# Side-chain swaps in a nanobody against a bacterial copper-binding protein

The target is a bacterial copper-binding protein, possibly a single domain of it.

Target sequence: MKVNQLSALALAVCLGGFAQGAMAHALKCGDLNVAHPYAMPTLAGSKVGAAYFIAIKNNGKEADQLVGAKSDVASSVEIHEMSLDNNVMKMRAVPEVQLPAGYEVTFKHGQANGYHLMLIDLKKPLKQGDKFPVTLKFNRAGECQADVWVEAPKPDAHKH

Starting nanobody, numbered sequentially like the target rather than by an antibody scheme: QVQLQESGGGLVQAGGSLRLSCAASGSISSLDLMGWYRQAPGKEREFVATIAGFIPIYYADSVKGRFTISRDNAKNTVYLQMNSLKPEDTAVYYCAVHKATGPGSTDDTSYWGQGTQVTVSS

This is the structural model for those sequences.
């Protein structure tokens, strides 16, 4: 029996429900797809948190930029870039993130190069299971609201 | 100005554990990165692990699953728990603080401790 196609199809059917569940956390914002907004629970005493996405994909024909974010859970939201430069880890606030047409930009935790949102002066701790909105501002797509889920980070999110 | 003091280095057999400490003094914001770096003789300094005040936490691939960075906010101290040590982990380990930068911020200063020797015998 040829196992490859039928087994792959059966796995795809099981993962179809799984993939549909993952898409339930995705946000479509004009031509942008903001995949799986999440945050980690805050450490005790923290006034700062971080929010991530699996990625932001630009499915459009024109470049866009993420230029701001805000949320009622914090006094302000900054866009931060992590980089490993000459074997030194650096973090800096950036005014924008380029989103080239047809490209995907990573916002995952735990990467040496990438972006995330920093939640400045949190009004209360983020606890596992919490959900909160973040408004994202894009130059082309405009403002869109992402629902951020506070959850433990997944060790291999890019299997998909 | 930030001053850093490492401790906890030493000699340990392969498979063993050590816990490094870095006591920090001076002005450190919750956005500044605190982290660990290491340098073996004749090699370039390499990144090991970092913690931004509270989040996010990053590890070099070579230490993931074996090393854990943590922070004691009451003591303003960062720790590196090193388990399952291997001879290739032998190095001087440095604590560092990197000031976060961005629009309107010009302070990109990095502060380094003096280092603590870790030697893992086979």
């Amino acid at each position: 029996m040829k196992v490859n196609q039928l087994s792959a199809l059966a796995l795809a059917v099981c993962l179809g429900g799984f993939a549909q569940g993952a898409m339930a956390h995705a946000l479509k914002c004009g031509d942008l797809n903001v995949a799986h907004p999440y945050a980690m629970p805050t450490l005790a005493g923290s006034k700062v948190g971080a929010a991530y996405f699996i990625a932001i994909k630009n499915n459009g024909k024109e470049a866009d930029q993420l230029v701001g974010a805000k949320s009622d859970v914090a006094s302000s939201v900054e866009i931060h870039e992590m980089s490993l430069d000459n074997n030194v880890m650096k973090m800096r606030a950036v005014p924008e993130v380029q989103l080239p047409a047809g490209y995907e930009v990573t916002f995952k935790h735990g990467q040496a190069n990438g972006y995330h949102l920093m939640l400045i002066d949190l009004k209360k701790p983020l606890k596992q299971g919490d959900k909160f909105p973040v408004t994202l501002k894009f130059n082309r797509a405009g403002e869109c609201q992402a629902d951020v889920w506070v959850e433990a980070p997944k060790p291999d999110a890019h299997k998909h | 100005q930030v001053q850093l003091q490492e401790s906890g280095g030493g000699l340990v057999q392969a498979g063993g554990s050590l816990r490094l400490s870095c006591a920090a003094s001076g002005s450190i914001s919750s956005l500044d990165l605190m982290g660990w770096y290491r340098q073996a003789p004749g090699k370039e300094r390499e990144f090991v692990a970092t913690i931004a005040g509270f989040i996010p936490i990053y590890y070099a691939d070579s230490v993931k699953g074996r090393f854990t960075i943590s922070r004691d906010n009451a003591k303003n101290t960062v720790y590196l728990q090193m388990n399952s040590l291997k001879p290739e982990d032998t190095a001087v380990y440095y604590c560092a603080v990197h000031k976060a930068t961005g629009p309107g911020s010009t302070d990109d200063t990095s502060y380094w401790g003096q280092g603590t020797q870790v030697t893992v015998s086979s």

All structures here, and all verdicts on whether a swap helped binding, were computed rather than measured.

## A52R

The binder's A52, in CDR2, only grazed the target's M91. Swapping it for arginine likely disfavored complex formation. R52 hydrogen-bonded to the target's H80 and lay against M91 and M118, but the binder's I55 lost contact with the target's A50. A long, charged side chain may have fitted poorly between the methionines. The starting design remained the reference.

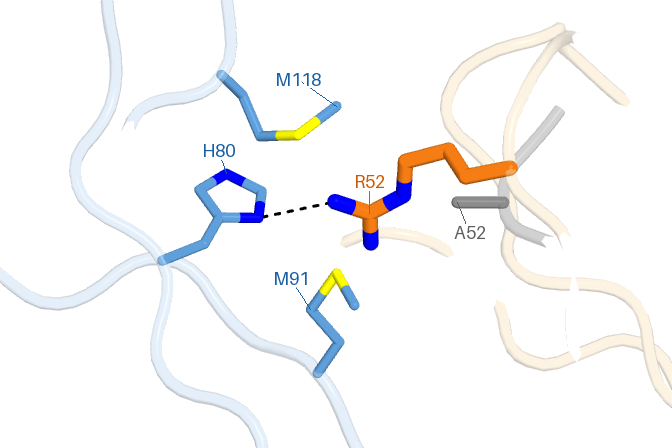
A52R beside the target's H80, M91 and M118, with the old side chain gray, the new one orange and target residues blue. Here and below, any dashes link polar atoms that lie close in one sampled model; the text goes by what most predictions agree on, which may be fewer bonds.

## A52I, F54S and Y58I

In CDR2, A52 brushed the target's M91, F54 rested on L43 and S46, and Y58 on M82, G110 and Q111. With these swaps, the binder was predicted to bind more tightly, and the variant became the reference.

I52 packed against the target's M91 and M118, S54 kept L43 and hydrogen-bonded to S46, and I58 traded M82 for M89. Nonpolar packing among the methionines plausibly helped, though no swap could be credited alone.

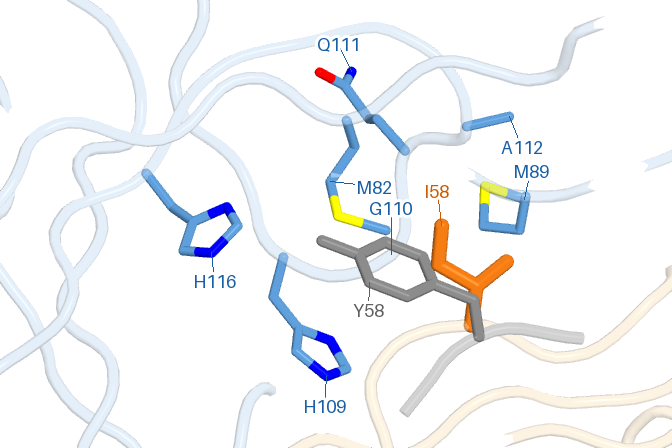
Y58I among the target's M82, M89, H109, G110, Q111, A112 and H116.

## S54E, I58W and G102Y

The binder's S54 contacted the target's L43 and S46, I58 met M89, G110 and Q111, and G102 in CDR3 skimmed A93. Due to these swaps, the modelled interaction was undermined.

E54 kept serine's contacts, W58 added the target's A112, and Y102 lay on E78 and A93. The binder's H98 and P103, however, slipped off the target's V88 and P95. The added bulk may have shifted CDR3.

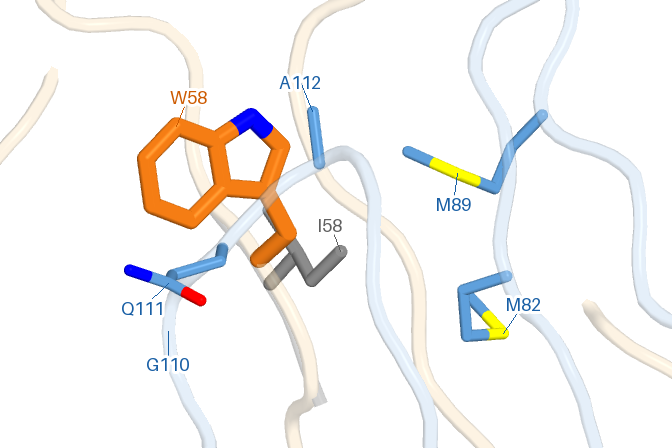
I58W with the target's M82, M89, G110, Q111 and A112.

## S30T, G53R and D108Y

The binder's S30 in CDR1 leaned on the target's V48, which G53 in CDR2 just reached, while D108 in CDR3 formed a salt bridge with K90. Against the reference, this variant likely lost on binding.

T30 and R53 made only faint contact. Y108 packed on the target's K90 and M91 and hydrogen-bonded to the M91 backbone, but could not supply a charge pair. That loss, or the binder's T101 and P103 leaving the target's A93, may have been the cost.

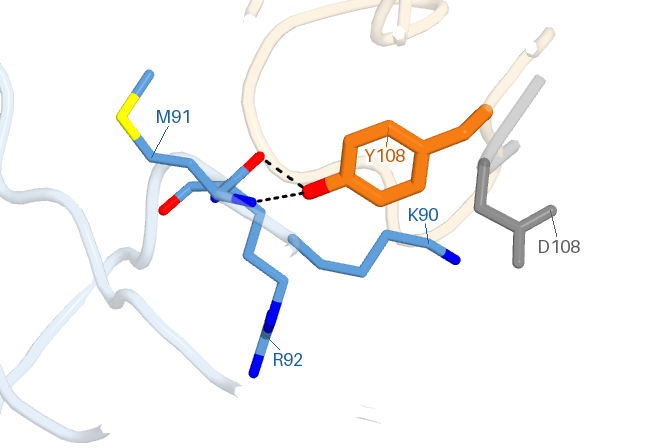
D108Y near the target's K90, M91 and R92.

## I52D

The binder's I52 sat against the target's M91 and M118. The I52D variant's predicted binding fell short of the reference's. Aspartate scarcely reached either methionine, and the binder's S54 lost its hold on the target's L43 and S46. Together with A52R, this suggested that the site disfavored charge of either sign.

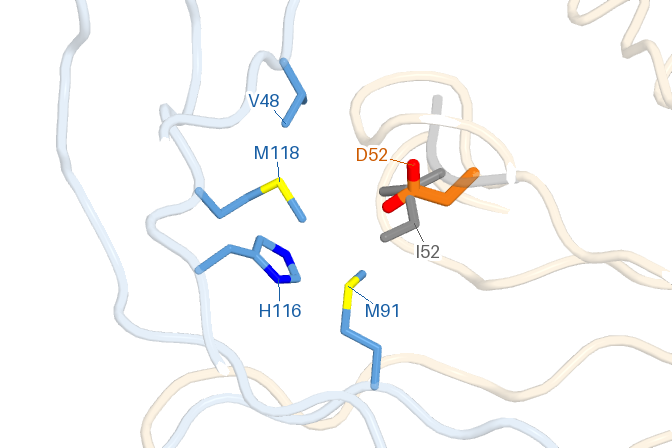
I52D amid the target's V48, M91, H116 and M118.

## S54I

The binder's S54 touched the target's L43 and hydrogen-bonded to S46. S54I likely disfavored complex formation. Isoleucine met both residues without the hydrogen bond, while the binder's S30, I55 and H98 lost their packing on the target's V48, A50 and V88. Serine's small size and hydroxyl probably suited this loop better than a branched hydrocarbon.

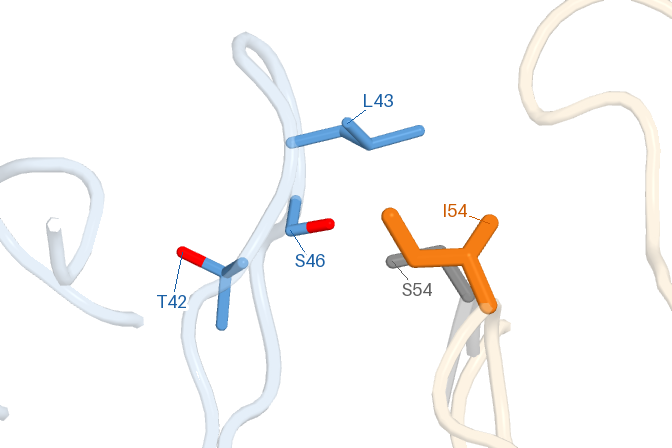
S54I facing the target's T42, L43 and S46.

## L33D, I55W and P56N

In CDR1, L33 nestled against the target's M82, M89 and K90. In CDR2, I55 lay on the target's M40, G49 and A50, and the P56 backbone hydrogen-bonded to H109. With these swaps, the binder appeared in the model to bind far less tightly.

D33 retained only a trace of contact with the target's M89, W55 met M40 and P41, and N56 met Y52. Putting a charge among methionines was a plausible cause, although the CDR2 swaps could have shared the blame.

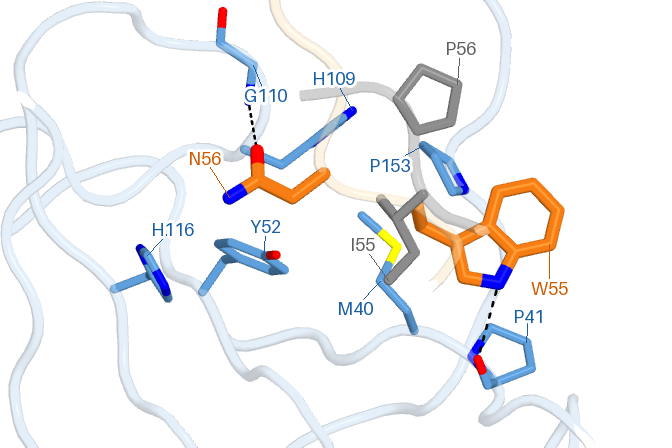
I55W and P56N, with the old binder laid onto the new pose, near the target's M40, P41, Y52, H109, G110, H116 and P153.

## S54F, I55F and I57M

Along CDR2, S54 engaged the target's L43 and S46, I55 covered M40, G49 and A50, and the I57 backbone hydrogen-bonded to H109. The predicted interaction was essentially undisturbed by these swaps, and the reference was kept.

F54 held only the target's L43, F55 only M40, and M57 grazed G110. New packing elsewhere, including the binder's P56 on the target's Y52, may have offset the lost hydrogen bonds.

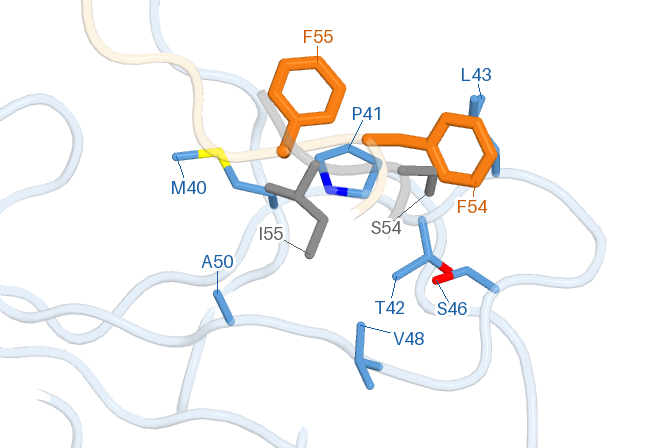
I55F and S54F beside the target's M40, P41, T42, L43, S46, V48 and A50.

## H98V and A100Y

In CDR3, H98 rested on the target's V88, and A100 hardly reached M91. Against the reference, this pair likely won on binding, and it was carried forward.

V98 made only light contacts, whereas Y100 packed on the target's H80 and M91 and hydrogen-bonded to E78 and H80. Tyrosine, with a ring for packing and a hydroxyl for polar partners, seemed to fill space that alanine had left empty. Neither swap was tested alone.

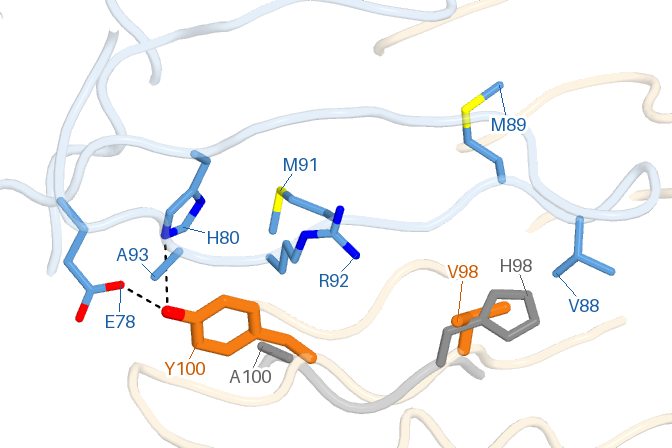
A100Y and H98V with the target's E78, H80, V88, M89, M91, R92 and A93.

## G53F

The binder's G53 had no lasting contact with the target. The G53F variant's computed binding paralleled that of the reference, which stayed in place. F53 lay on the target's S46 and V48, and the binder's T101 gained contacts with M91 and R92. These additions did not explain the tie, and showed that more contact need not mean a better prediction.

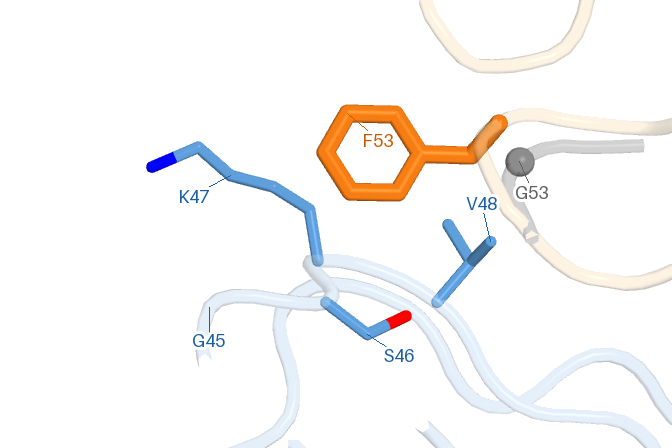
G53F next to the target's G45, S46, K47 and V48.

## L33F and Y100V

The binder's L33 touched the target's M82, M89, K90 and M91, and Y100 engaged E78, H80 and M91. Swapping both likely left complex formation unaffected, so neither swap was kept.

F33 lost the target's M82, and V100 held only M91. Meanwhile, the backbone of the binder's P56 and I57 hydrogen-bonded to the target's H109, and the binder's N73 bonded to the target's A44 backbone. A small shift in pose may have compensated for the missing tyrosine.

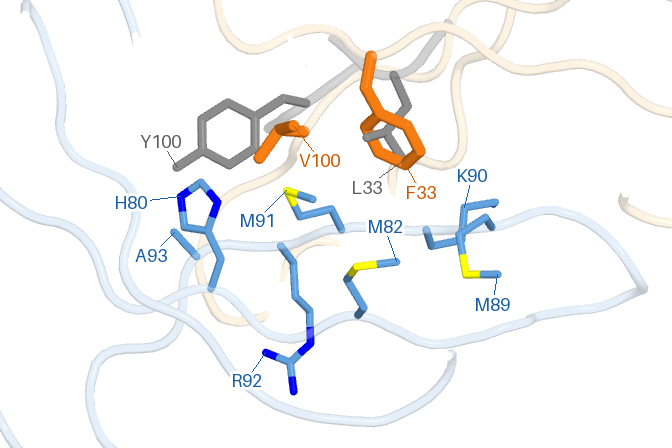
L33F and Y100V among the target's H80, M82, M89, K90, M91, R92 and A93.

## I55F

In the current reference, the binder's I55 packed only on the target's G49. With I55F alone, the binder was predicted to bind more tightly, making this the new reference.

F55 reached the target's M40 and P153, both good nonpolar partners for an aromatic ring, and the binder's S54 and P56 picked up T42 and H116. The same swap had earlier been part of a tie, so its companions or the different background may have masked the benefit.

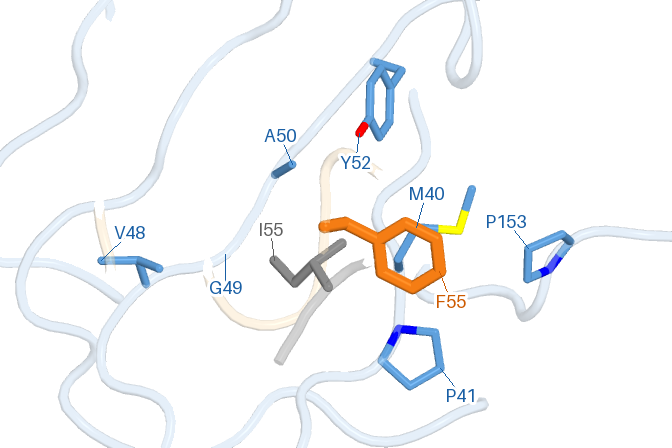
I55F with the target's M40, P41, V48, G49, A50, Y52 and P153.

## I58D

The binder's I58 spanned the target's M89, G110, Q111 and A112. Due to I58D, the modelled interaction was severely undermined. D58 kept only G110, and the binder's I52, S54 and P56 lost their packing on the target's M82, T42 and H116. A short, charged side chain probably could not replace the nonpolar surface that helped seat CDR2.

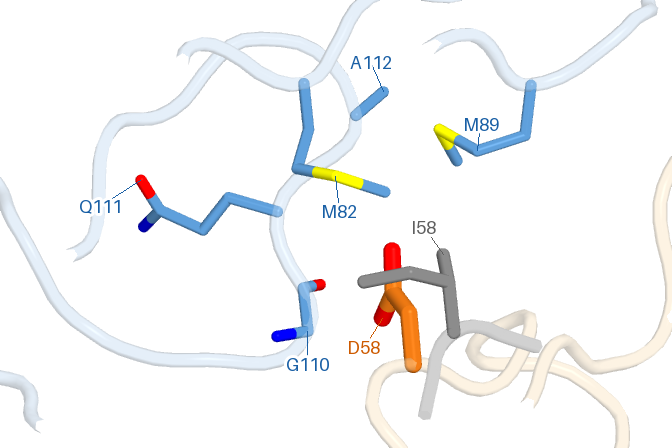
I58D near the target's M82, M89, G110, Q111 and A112.

## T101S

In CDR3, T101 made backbone-to-backbone hydrogen bonds with the target's M91 and A93 and leaned on R92. Against the reference, T101S likely tied on binding, and threonine was retained. S101 had no persistent contact, although the binder's I58 gained the target's M82. The backbone pairing therefore seemed dispensable here.

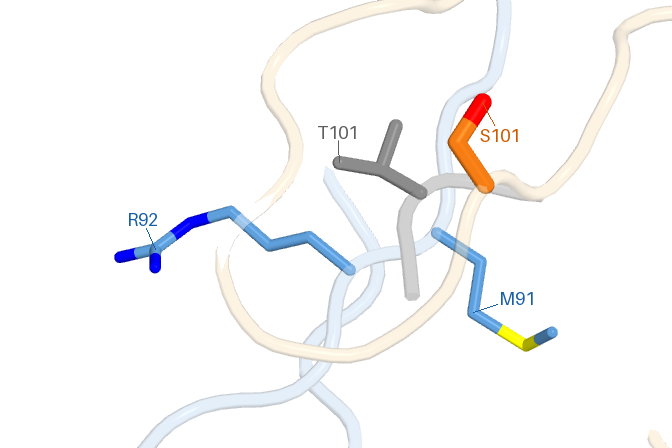
T101S beside the target's M91 and R92.

## L33F

The binder's L33 lay against the target's M89, K90 and M91. The L33F variant's predicted binding greatly underperformed the reference's.

F33 kept those contacts and added the target's M82, but the binder's T101 came away from M91, R92 and A93. That loss was an incomplete explanation, since T101S had tolerated it. Because L33F had tied when paired with Y100V, the ring may have been crowded by the binder's own Y100.

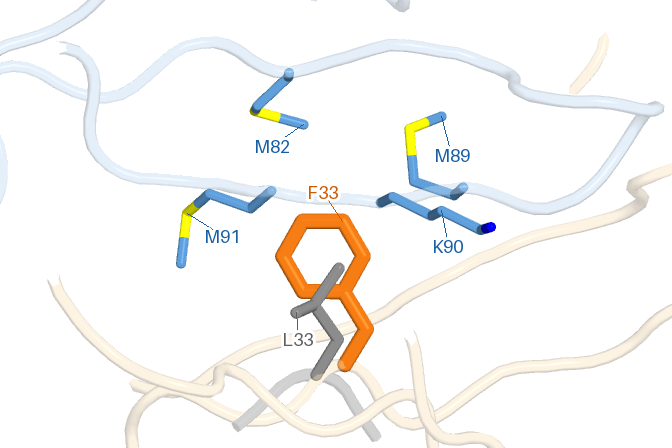
L33F against the target's M82, M89, K90 and M91.

## S30M, L31Y and Y100I

In CDR1, S30 touched the target's V48, and L31 touched V48 and M118. Y100 hydrogen-bonded to the target's E78 and H80 and covered H80, M91, R92 and A93. These swaps likely disfavored complex formation.

M30 added the target's K47, Y31 traded M118 for I120, and I100 kept only packing on H80 and M91. The smaller footprint at 100 may have hurt, but valine there had been part of a tie, so the CDR1 swaps were also suspects.

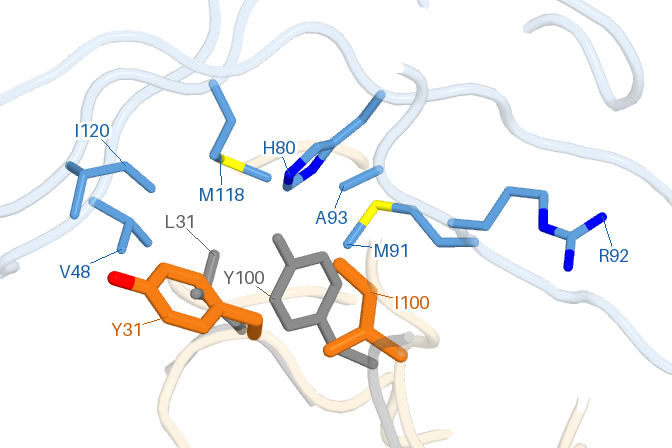
Y100I and L31Y with the target's V48, H80, M91, R92, A93, M118 and I120.

## F55G, Y100F and T101E

The binder's F55 rested on the target's M40 and P153, Y100 engaged E78, H80 and M91 through A93, and T101 paired with the M91 and A93 backbone. With these swaps, the binder appeared in the model to bind just as tightly, and the reference stood.

F100 preserved the ring's packing without the hydrogen bonds, and E101 preserved the backbone pairing. G55 only brushed the target's L43, but the binder's S54 formed a backbone-to-backbone bond with L43 and met V48. A more flexible CDR2 may have made up for losing F55.

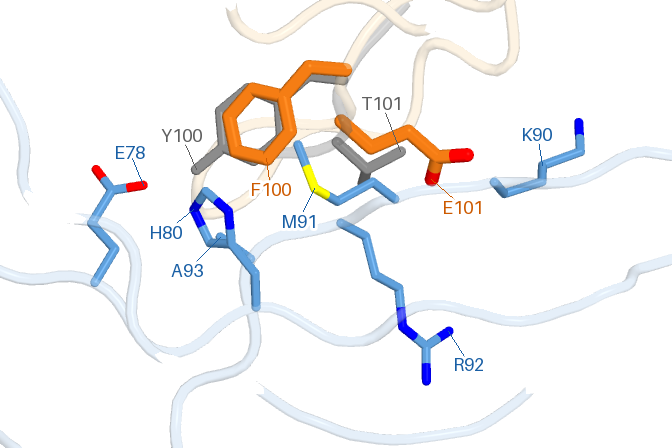
Y100F and T101E near the target's E78, H80, K90, M91, R92 and A93.

## G53Y and G102K

The binder's G53 skimmed the target's L43, S46 and V48, and G102 skimmed A93. Due to these swaps, the predicted interaction was undermined.

Y53 packed on the target's S46, and K102 added nothing. The binder's I52 left the target's M82, while S54 lost T42 and its hydrogen bond to L43. Phenylalanine had been tolerated at 53, so bulk there was unlikely to be the whole reason.

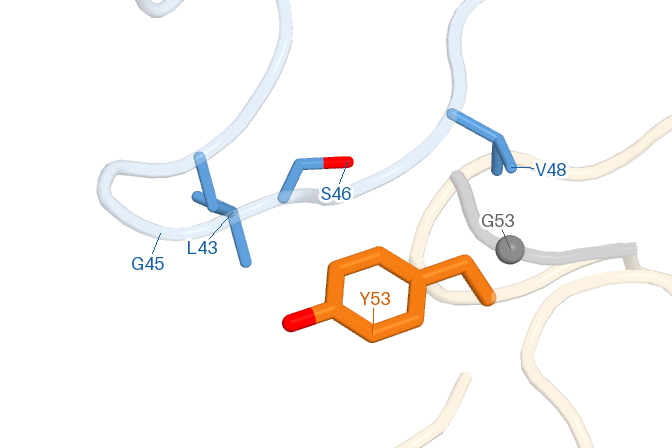
G53Y facing the target's L43, G45, S46 and V48.

## What this target wants from a binder

The best design carried A52I, F54S, I55F, Y58I, H98V and A100Y. It was predicted to bind far better than the starting nanobody, with a confidently modelled interface.

Final sequence: QVQLQESGGGLVQAGGSLRLSCAASGSISSLDLMGWYRQAPGKEREFVATIIGSFPIIYADSVKGRFTISRDNAKNTVYLQMNSLKPEDTAVYYCAVVKYTGPGSTDDTSYWGQGTQVTVSS

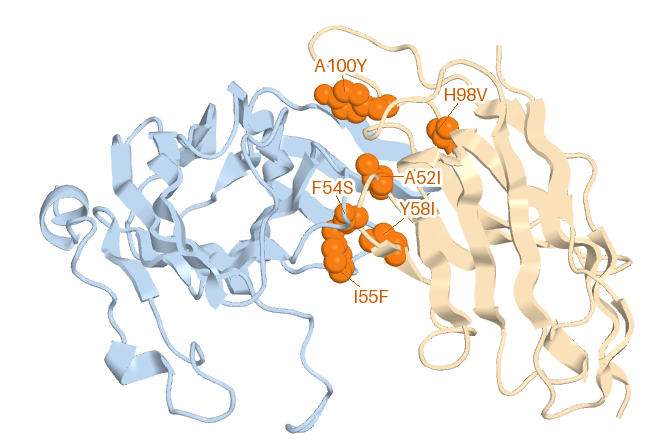
The whole final complex, with the target pale blue, the binder pale orange and side chains that differ from the start as orange spheres.

The predictions favored medium-sized nonpolar side chains on the target's methionine-rich face: the binder's L33 on M89 and M91, I52 on M82 and M91, and I58 on M89 and the nearby G110 to A112. The binder's framework residues Y37, E44, R45, F47 and W112 held the target's L84 and N87 to M89, but were never varied.

Around that core, the predictions favored serine at binder position 54, by the target's L43, and phenylalanine at 55, against M40 and P153, though neither was indispensable in combined swaps. At 100 they favored an aromatic ring over the target's H80 and M91, with no clear need for the hydroxyl. The binder's D108 was a sensible partner for the target's K90, while 101 tolerated change.

They argued against charge at binder positions 52 and 58, and probably 33, and against phenylalanine at 33 when Y100 was present. Replacing the glycines at 53 and 102 with large side chains never came with a predicted gain.